The binder, an antibody Fv, covers a surface of strands and loops on a site-specific integrase/recombinase from Bradyrhizobium. A patch of small and nonpolar residues there is bordered by arginines and other polar side chains.

Target sequence: MILTDRLCEKRVAQRTKFYDRKCPGLYVSITAAGVATFSFKFTDRQTGKQRTGWLGIYNPETFTVEDARSKVYGLKAMGARPWPRPSATRRL

Starting design: VH: QVQLVQSGAEVKKPGASVKVSCKGSGYTFTKYLMHWVRQAPGQRLEWIGEINPKNGEKKYNQKFKGRVTLTVDISASTAYMELSSLRSEDTAVYYCARMYIYEPPFGFDIWGQGTLVTVSS VL: DVVMTQSPLSLPVTPGEPASISCRSSQSLLDEEPYPSLNWYLQKPGQSPQLLIYGASNRASGVPDRFSGSGSGTDFTLKISRVEAEDVGVYYCMQDEYSPLTFGQGTKVEIK

Co-folded model of the target and the binder:
Amino acid sequence: MILTDRLCEKRVAQRTKFYDRKCPGLYVSITAAGVATFSFKFTDRQTGKQRTGWLGIYNPETFTVEDARSKVYGLKAMGARPWPRPSATRRL
Amino acid sequence: QVQLVQSGAEVKKPGASVKVSCKGSGYTFTKYLMHWVRQAPGQRLEWIGEINPKNGEKKYNQKFKGRVTLTVDISASTAYMELSSLRSEDTAVYYCARMYIYEPPFGFDIWGQGTLVTVSS
Amino acid sequence: DVVMTQSPLSLPVTPGEPASISCRSSQSLLDEEPYPSLNWYLQKPGQSPQLLIYGASNRASGVPDRFSGSGSGTDFTLKISRVEAEDVGVYYCMQDEYSPLTFGQGTKVEIK
């Protein structure tokens, strides 16, 4: 399917992944609570293994589907620069 | 100061209905989902449902579907939970709690003070 | 419904000593996501619950460093490195991976 901001607001009974046809490898994962996160699946050129890079949390004001697509396109243009792992702040 | 303030305790007979209010202040009411959770005496917390104040979309625990109605009044920054066909096992403290889904923390960060609903004949 | 099972259900502690609470889900709550759908709450006597940990391991604002969470998949742990008198109450884990959202039975922490 083609991802839209409307789809990122979808209510699901359990965590569900939706892949973007417009930006191959990009997907959104939505929990039952409604938290939507973008990730990008790619093949690591050195190992040949599939890897997943976390892009960010859907936010209708600050990080939309188009923002996620732009981030992926930027990374592809830079030769698959390694994704920073999510900064899971354990305090605060 | 962010807070959720609930209506006062209620005593009801079996078969009646109760409507509990939850007024939010100190934040943008429409940016947060509002959830309802109850706790019967000596029992675990039990999720009832949620409402999105921005668009009125609702989600119910199937255990309560048909007996519970969640609503909001955006102009009053107030959410309501109505439970009908009350039974003695509905005796519990009823909480409202908010959740933001667009950035951490992803949990119930603010709770109301609770509303005791007692159902007795 | 996903069943959340806590152990122990009662945990008497001496102040200054560590405490550990286990939470197990009947279904996996985590795959490759950085924010597992597991939260911890503390309900102090006579109070509403308060958020301690979200995403299995992240402390909520204002929560002391002595609280830490860990785990993935079906097995999760809350640790208190040195229990203080103000830490008494009932601790609940909660999952929001699946609807309905479900809580554990609670673990009552009290001073012996």

All structures and outcomes are computed rather than measured, with each mutation assessed from the interface of a modelled complex. Numbering is sequential along each chain. Binder residues carry the prefix VH or VL, and unprefixed residues belong to the target.

## Step 1: VH Ile101Thr

VH Ile101, in CDR-H3, rests against Gly34 and Val35. Its mutation to threonine ranks lower than the starting design, which remains the running best. Threonine reaches the same residues, but VH Pro104 loses contact with Ile57. A smaller, more polar side chain probably suits this nonpolar strand less well.

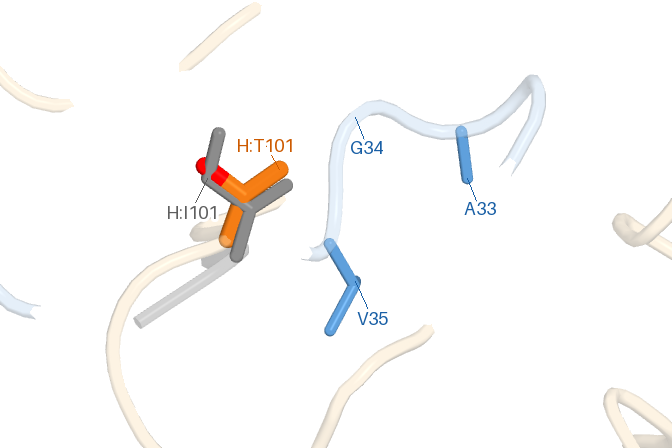
VH Ile101Thr beside Ala33, Gly34 and Val35, with the old side chain gray, the new one orange and target residues blue. In every panel, a dashed line is a polar contact in that particular model; only those that persist from model to model count as bonds in the text.

## Step 2: VH Gly56Asp

VH Gly56, in CDR-H2, has no persistent contact with the target. Aspartate is predicted to be neutral and is not retained. It finds no partner either, which presumably explains the indifference.

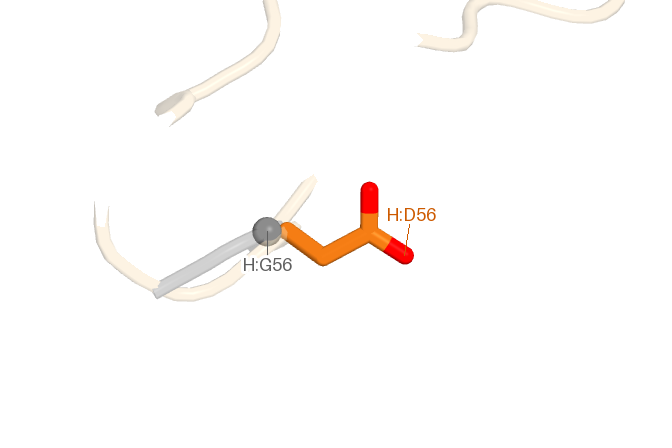
VH Gly56Asp, with no target residue near enough to draw.

## Step 3: VH Glu103Trp

VH Glu103 sits in CDR-H3 without consistently touching the target. Tryptophan is strongly disfavored by the calculation and is discarded. The variant cannot be placed reliably on the target. No lost contact of the glutamate explains this, although added bulk or the missing charge may disturb the loop's fit.

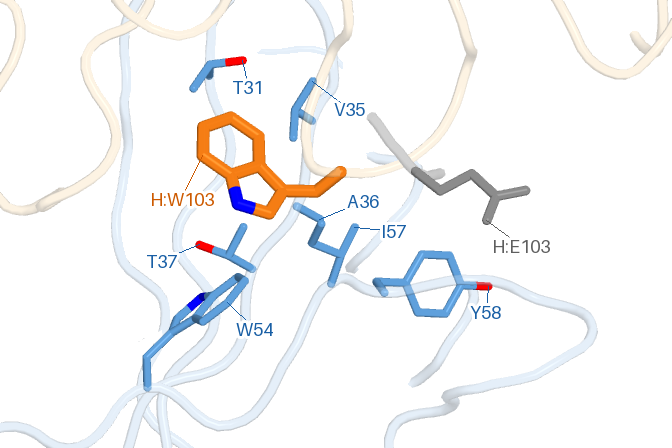
VH Glu103Trp overlaid on the earlier pose, near Val35, Thr37, Trp54 and Ile57.

## Step 4: VH Tyr102Gly

VH Tyr102, in CDR-H3, hydrogen-bonds to Glu9 and lies against Glu9, Tyr58, Asn59 and Pro60. With glycine, predicted affinity decreases sharply, and the tyrosine stays. No well-defined complex emerges, plausibly because glycine removes both ring and hydroxyl while loosening the loop.

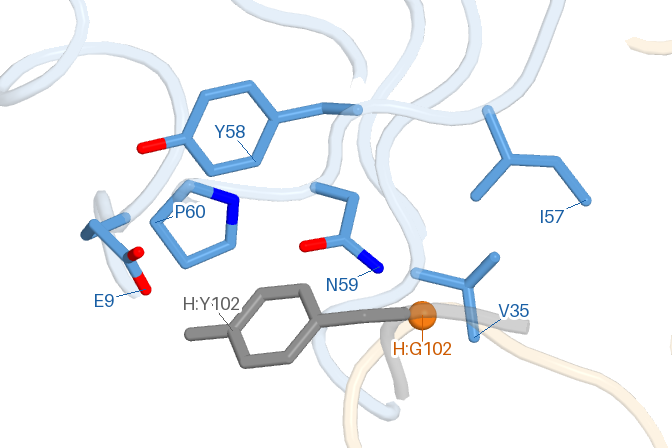
VH Tyr102Gly overlaid on the earlier pose, near Glu9, Tyr58, Asn59 and Pro60.

## Step 5: VL Leu30Phe

VL Leu30, in CDR-L1, only grazes Arg15. The phenylalanine variant ranks higher and becomes the running best. The ring makes no lasting target contact, so the contacts do not explain the gain. An indirect effect on loop shape is possible.

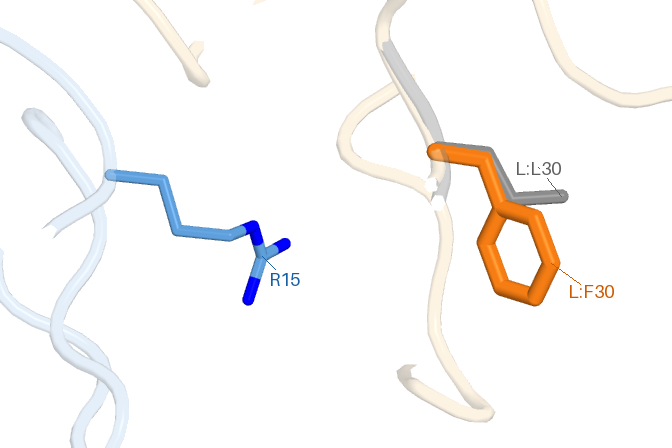
VL Leu30Phe, shown with Arg15.

## Step 6: VH Tyr102Met/VL Asp96Glu/VL Glu97Tyr

VH Tyr102, the partner of Glu9, changes together with part of CDR-L3. There, VL Asp96 contacts Ala33 and pairs with its backbone, while VL Glu97 forms backbone hydrogen bonds with Arg15 and Ala32 and a salt bridge with Arg15. The combination ranks far lower and is dropped. Its binding mode is uncertain. Losing the VH ring or the salt bridge could each contribute, but the effects cannot be separated.

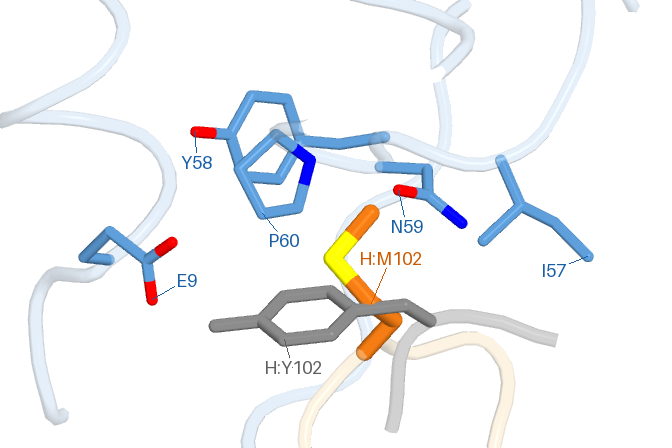
VH Tyr102Met overlaid on the earlier pose, near Glu9, Tyr58, Asn59 and Pro60.

## Step 7: VH Tyr102Met/VH Phe106Tyr/VL Tyr35Val

In CDR-H3, VH Tyr102 spans Glu9 and the Tyr58–Pro60 loop, and VH Phe106 covers Val35 and Ile57. VL Tyr35, in CDR-L1, brushes Arg15, Trp54 and Ile57. The variant is predicted to bind much more weakly and is set aside. It has no dependable placement. Altering these aromatics together may disrupt the nonpolar interface, though no individual mutation can be blamed.

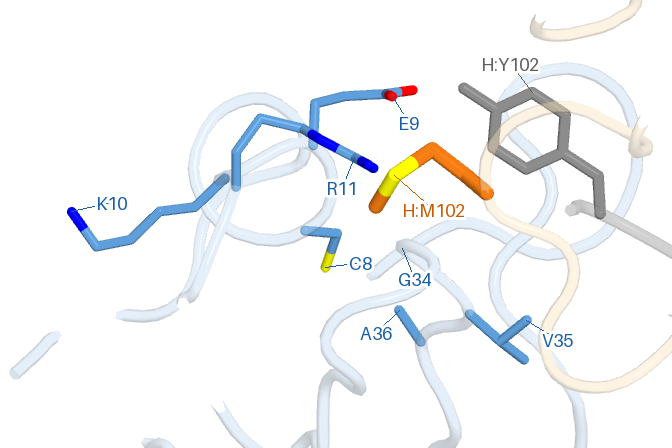
VH Tyr102Met overlaid on the earlier pose, with Glu9, Arg11, Gly34 and Val35.

## Step 8: VH Phe106Gly/VL Tyr35Phe/VL Ser99Gly

VH Phe106 lies on Val35 and Ile57, VL Tyr35 makes only glancing contacts, and VL Ser99, in CDR-L3, meets Ala13 through packing and a backbone hydrogen bond. This set is predicted to be strongly deleterious and is not kept. The model leaves the binder's position unresolved. The glycines may leave a cavity and make their loops more flexible, but neither is tested alone.

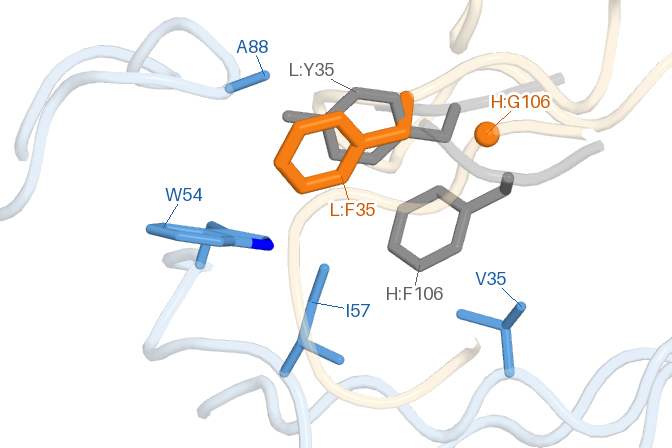
VL Tyr35Phe and VH Phe106Gly, with Val35, Trp54, Ile57 and Ala88.

## Step 9: VH Tyr102Gly

Glycine again replaces the tyrosine that engages Glu9 and Tyr58–Pro60, now with VL Phe30 present. The variant ranks far below the running best and is rejected. As in step 4, no reliable complex is obtained, suggesting that the VL mutation cannot compensate for the missing side chain.

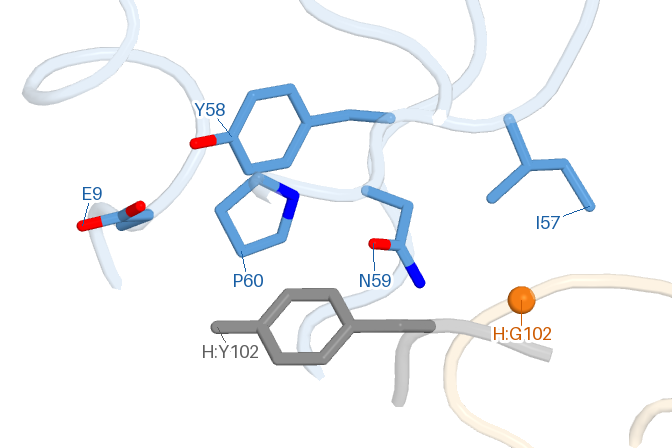
VH Tyr102Gly, with Glu9 and Ile57 through Pro60.

## Step 10: VH Pro104Tyr

VH Pro104, in CDR-H3, leans on Ile57. Predicted affinity decreases with tyrosine, so proline stays. Tyrosine still contacts Ile57, VL Pro34 gains contact with Pro86, and VL Tyr35 now meets Ala88 and hydrogen-bonds to its backbone. These additions do not account for the decrease, which may reflect losing proline's restraint on the loop.

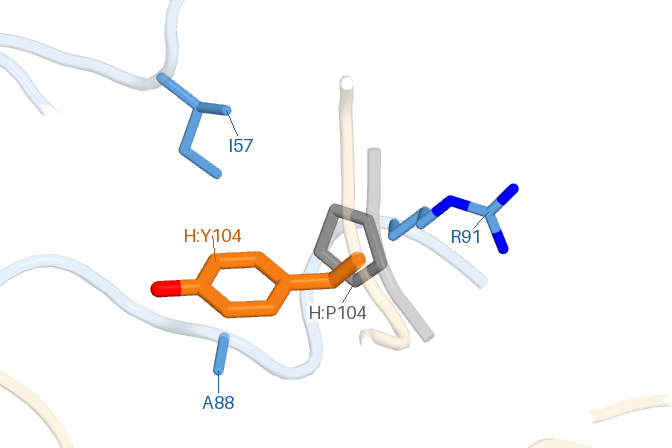
VH Pro104Tyr, with Ile57, Ala88 and Arg91.

## Step 11: VH Ile101Phe/VL Pro34Met/VL Tyr98Gln

VH Ile101 contacts Gly34 and Val35, VL Pro34 in CDR-L1 sits against Trp54, and VL Tyr98 in CDR-L3 touches Gln14. The calculation strongly disfavors the combination, which is discarded. Phenylalanine and glutamine keep their predecessors' partners, but methionine leaves Trp54. Also lost are a salt bridge from VH Lys31 to Glu61 and a hydrogen bond from VH Lys59 to the Ala32 backbone. Removing the proline–tryptophan packing is one plausible cause among several.

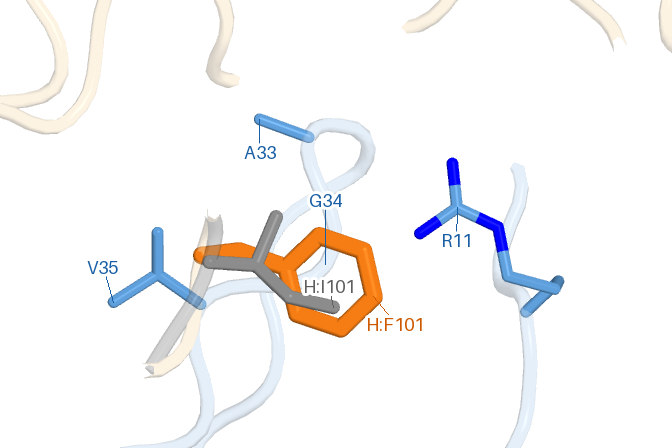
VH Ile101Phe, with Arg11, Ala33, Gly34 and Val35.

## Step 12: VL Asp96Ser

VL Asp96 rests against Ala33, and their backbones share a hydrogen bond. Serine is predicted to be beneficial and joins VL Phe30 in the running best. The backbone bond persists while the packing disappears. No new contact explains the gain, but a small neutral residue may be easier to accommodate here than a carboxylate.

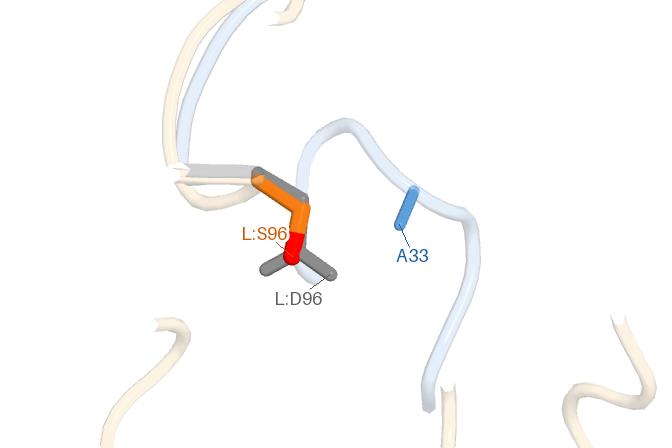
VL Asp96Ser beside Ala33.

## Step 13: VH Leu33Tyr

VH Leu33, in CDR-H1, makes marginal contact with Arg11 and Ala33. Tyrosine ranks about level with the running best and is not adopted at this step. It lies against Arg11 and hydrogen-bonds to it, while VH Ile101 loses contact with Val35. The gain and loss may cancel.

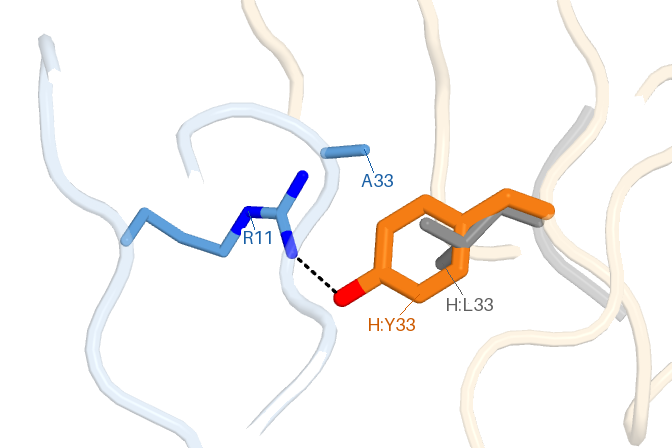
VH Leu33Tyr, with Arg11 and Ala33.

## Step 14: VH Leu33Tyr/VH Met99Phe/VL Glu33Asp

VH Leu33 skims Arg11 and Ala33, VH Met99 in CDR-H3 just reaches Ala33, and VL Glu33 in CDR-L1 touches and hydrogen-bonds to Thr37. The variant is predicted to bind more tightly, and all three mutations are carried forward.

VH Tyr33 again engages Arg11, and VH Phe99 covers Ala33 and Val35. VL Asp33 keeps the Thr37 contacts and adds a salt bridge with Arg15, although VH Pro104 leaves Ile57. Fuller nonpolar packing and better charge pairing probably contribute. Since VH Leu33Tyr alone is neutral, the gain seems to require at least one of the other mutations.

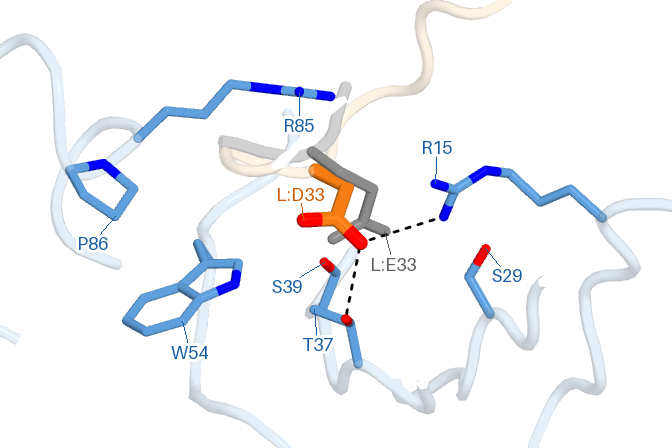
VL Glu33Asp, with neighbors including Arg15, Thr37, Trp54 and Arg85.

## Step 15: VH Tyr102Thr

VH Tyr102 still bonds to Glu9 and lies along Tyr58–Pro60. Threonine ranks far lower and is not retained. It touches only Asn59. Salt bridges form from VH Lys31 to Glu61 and from VL Glu32 to Lys41, and VL Asp33 switches its hydrogen bond from Thr37 to Tyr27. Meanwhile, VH Tyr33 loses its bond to Arg11 and VH Phe99 leaves Val35. Threonine appears too short to span the tyrosine's site.

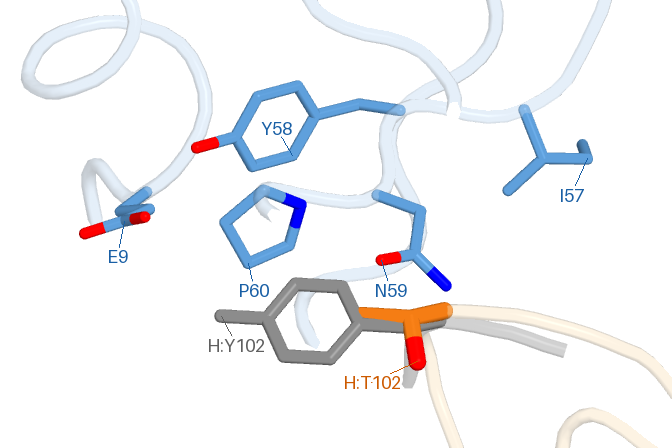
VH Tyr102Thr, with Glu9 and Ile57 through Pro60.

## Step 16: VH Tyr102Gly

The same tyrosine, bridging Glu9 and Tyr58–Pro60, becomes glycine in the current background. Predicted affinity decreases steeply, and the running best stands. The glycine backbone and VH Tyr100 both hydrogen-bond to Asn59, but these bonds apparently cannot replace the ring's packing and the link to Glu9.

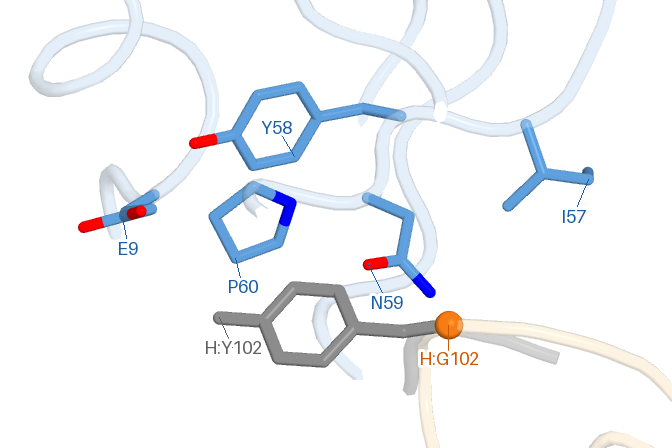
VH Tyr102Gly, with Glu9, Tyr58, Asn59 and Pro60.

## Final design

The best design comes from step 14 and ranks far higher than the start, with a confidently predicted interface. It carries VH Leu33Tyr/Met99Phe and VL Leu30Phe/Glu33Asp/Asp96Ser.

Final sequence: VH: QVQLVQSGAEVKKPGASVKVSCKGSGYTFTKYYMHWVRQAPGQRLEWIGEINPKNGEKKYNQKFKGRVTLTVDISASTAYMELSSLRSEDTAVYYCARFYIYEPPFGFDIWGQGTLVTVSS VL: DVVMTQSPLSLPVTPGEPASISCRSSQSLFDEDPYPSLNWYLQKPGQSPQLLIYGASNRASGVPDRFSGSGSGTDFTLKISRVEAEDVGVYYCMQSEYSPLTFGQGTKVEIK

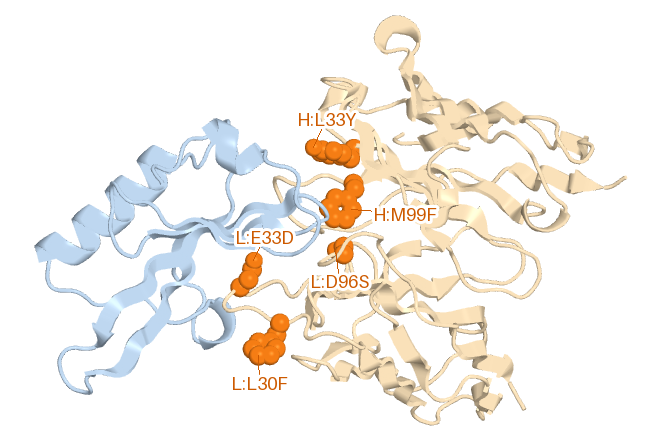
The final complex, with the target pale blue, the binder pale orange and side chains that differ from the start as orange spheres.

The predictions favor an aromatic and nonpolar CDR-H3. The clearest preference is for tyrosine at VH 102, reaching both Glu9 and Tyr58–Pro60. VH Phe99, VH Ile101 and VH Phe106 cover the patch formed by Ala33, Gly34, Val35 and Ile57.

Around this patch, the favored design meets basic residues with acids: VH Glu50 pairs with Arg11, and VL Asp31, VL Asp33 and VL Glu97 with Arg15. VL Pro34 rests on Trp54 and Pro86, while CDR-L3 hydrogen-bonds to the target's backbone. Serine is preferred over aspartate at VL 96, and phenylalanine over leucine at VL 30.

The calculations argue against small residues at VH 102, threonine at VH 101, tryptophan at VH 103 and tyrosine at VH 104. Added contacts alone do not ensure higher predicted affinity.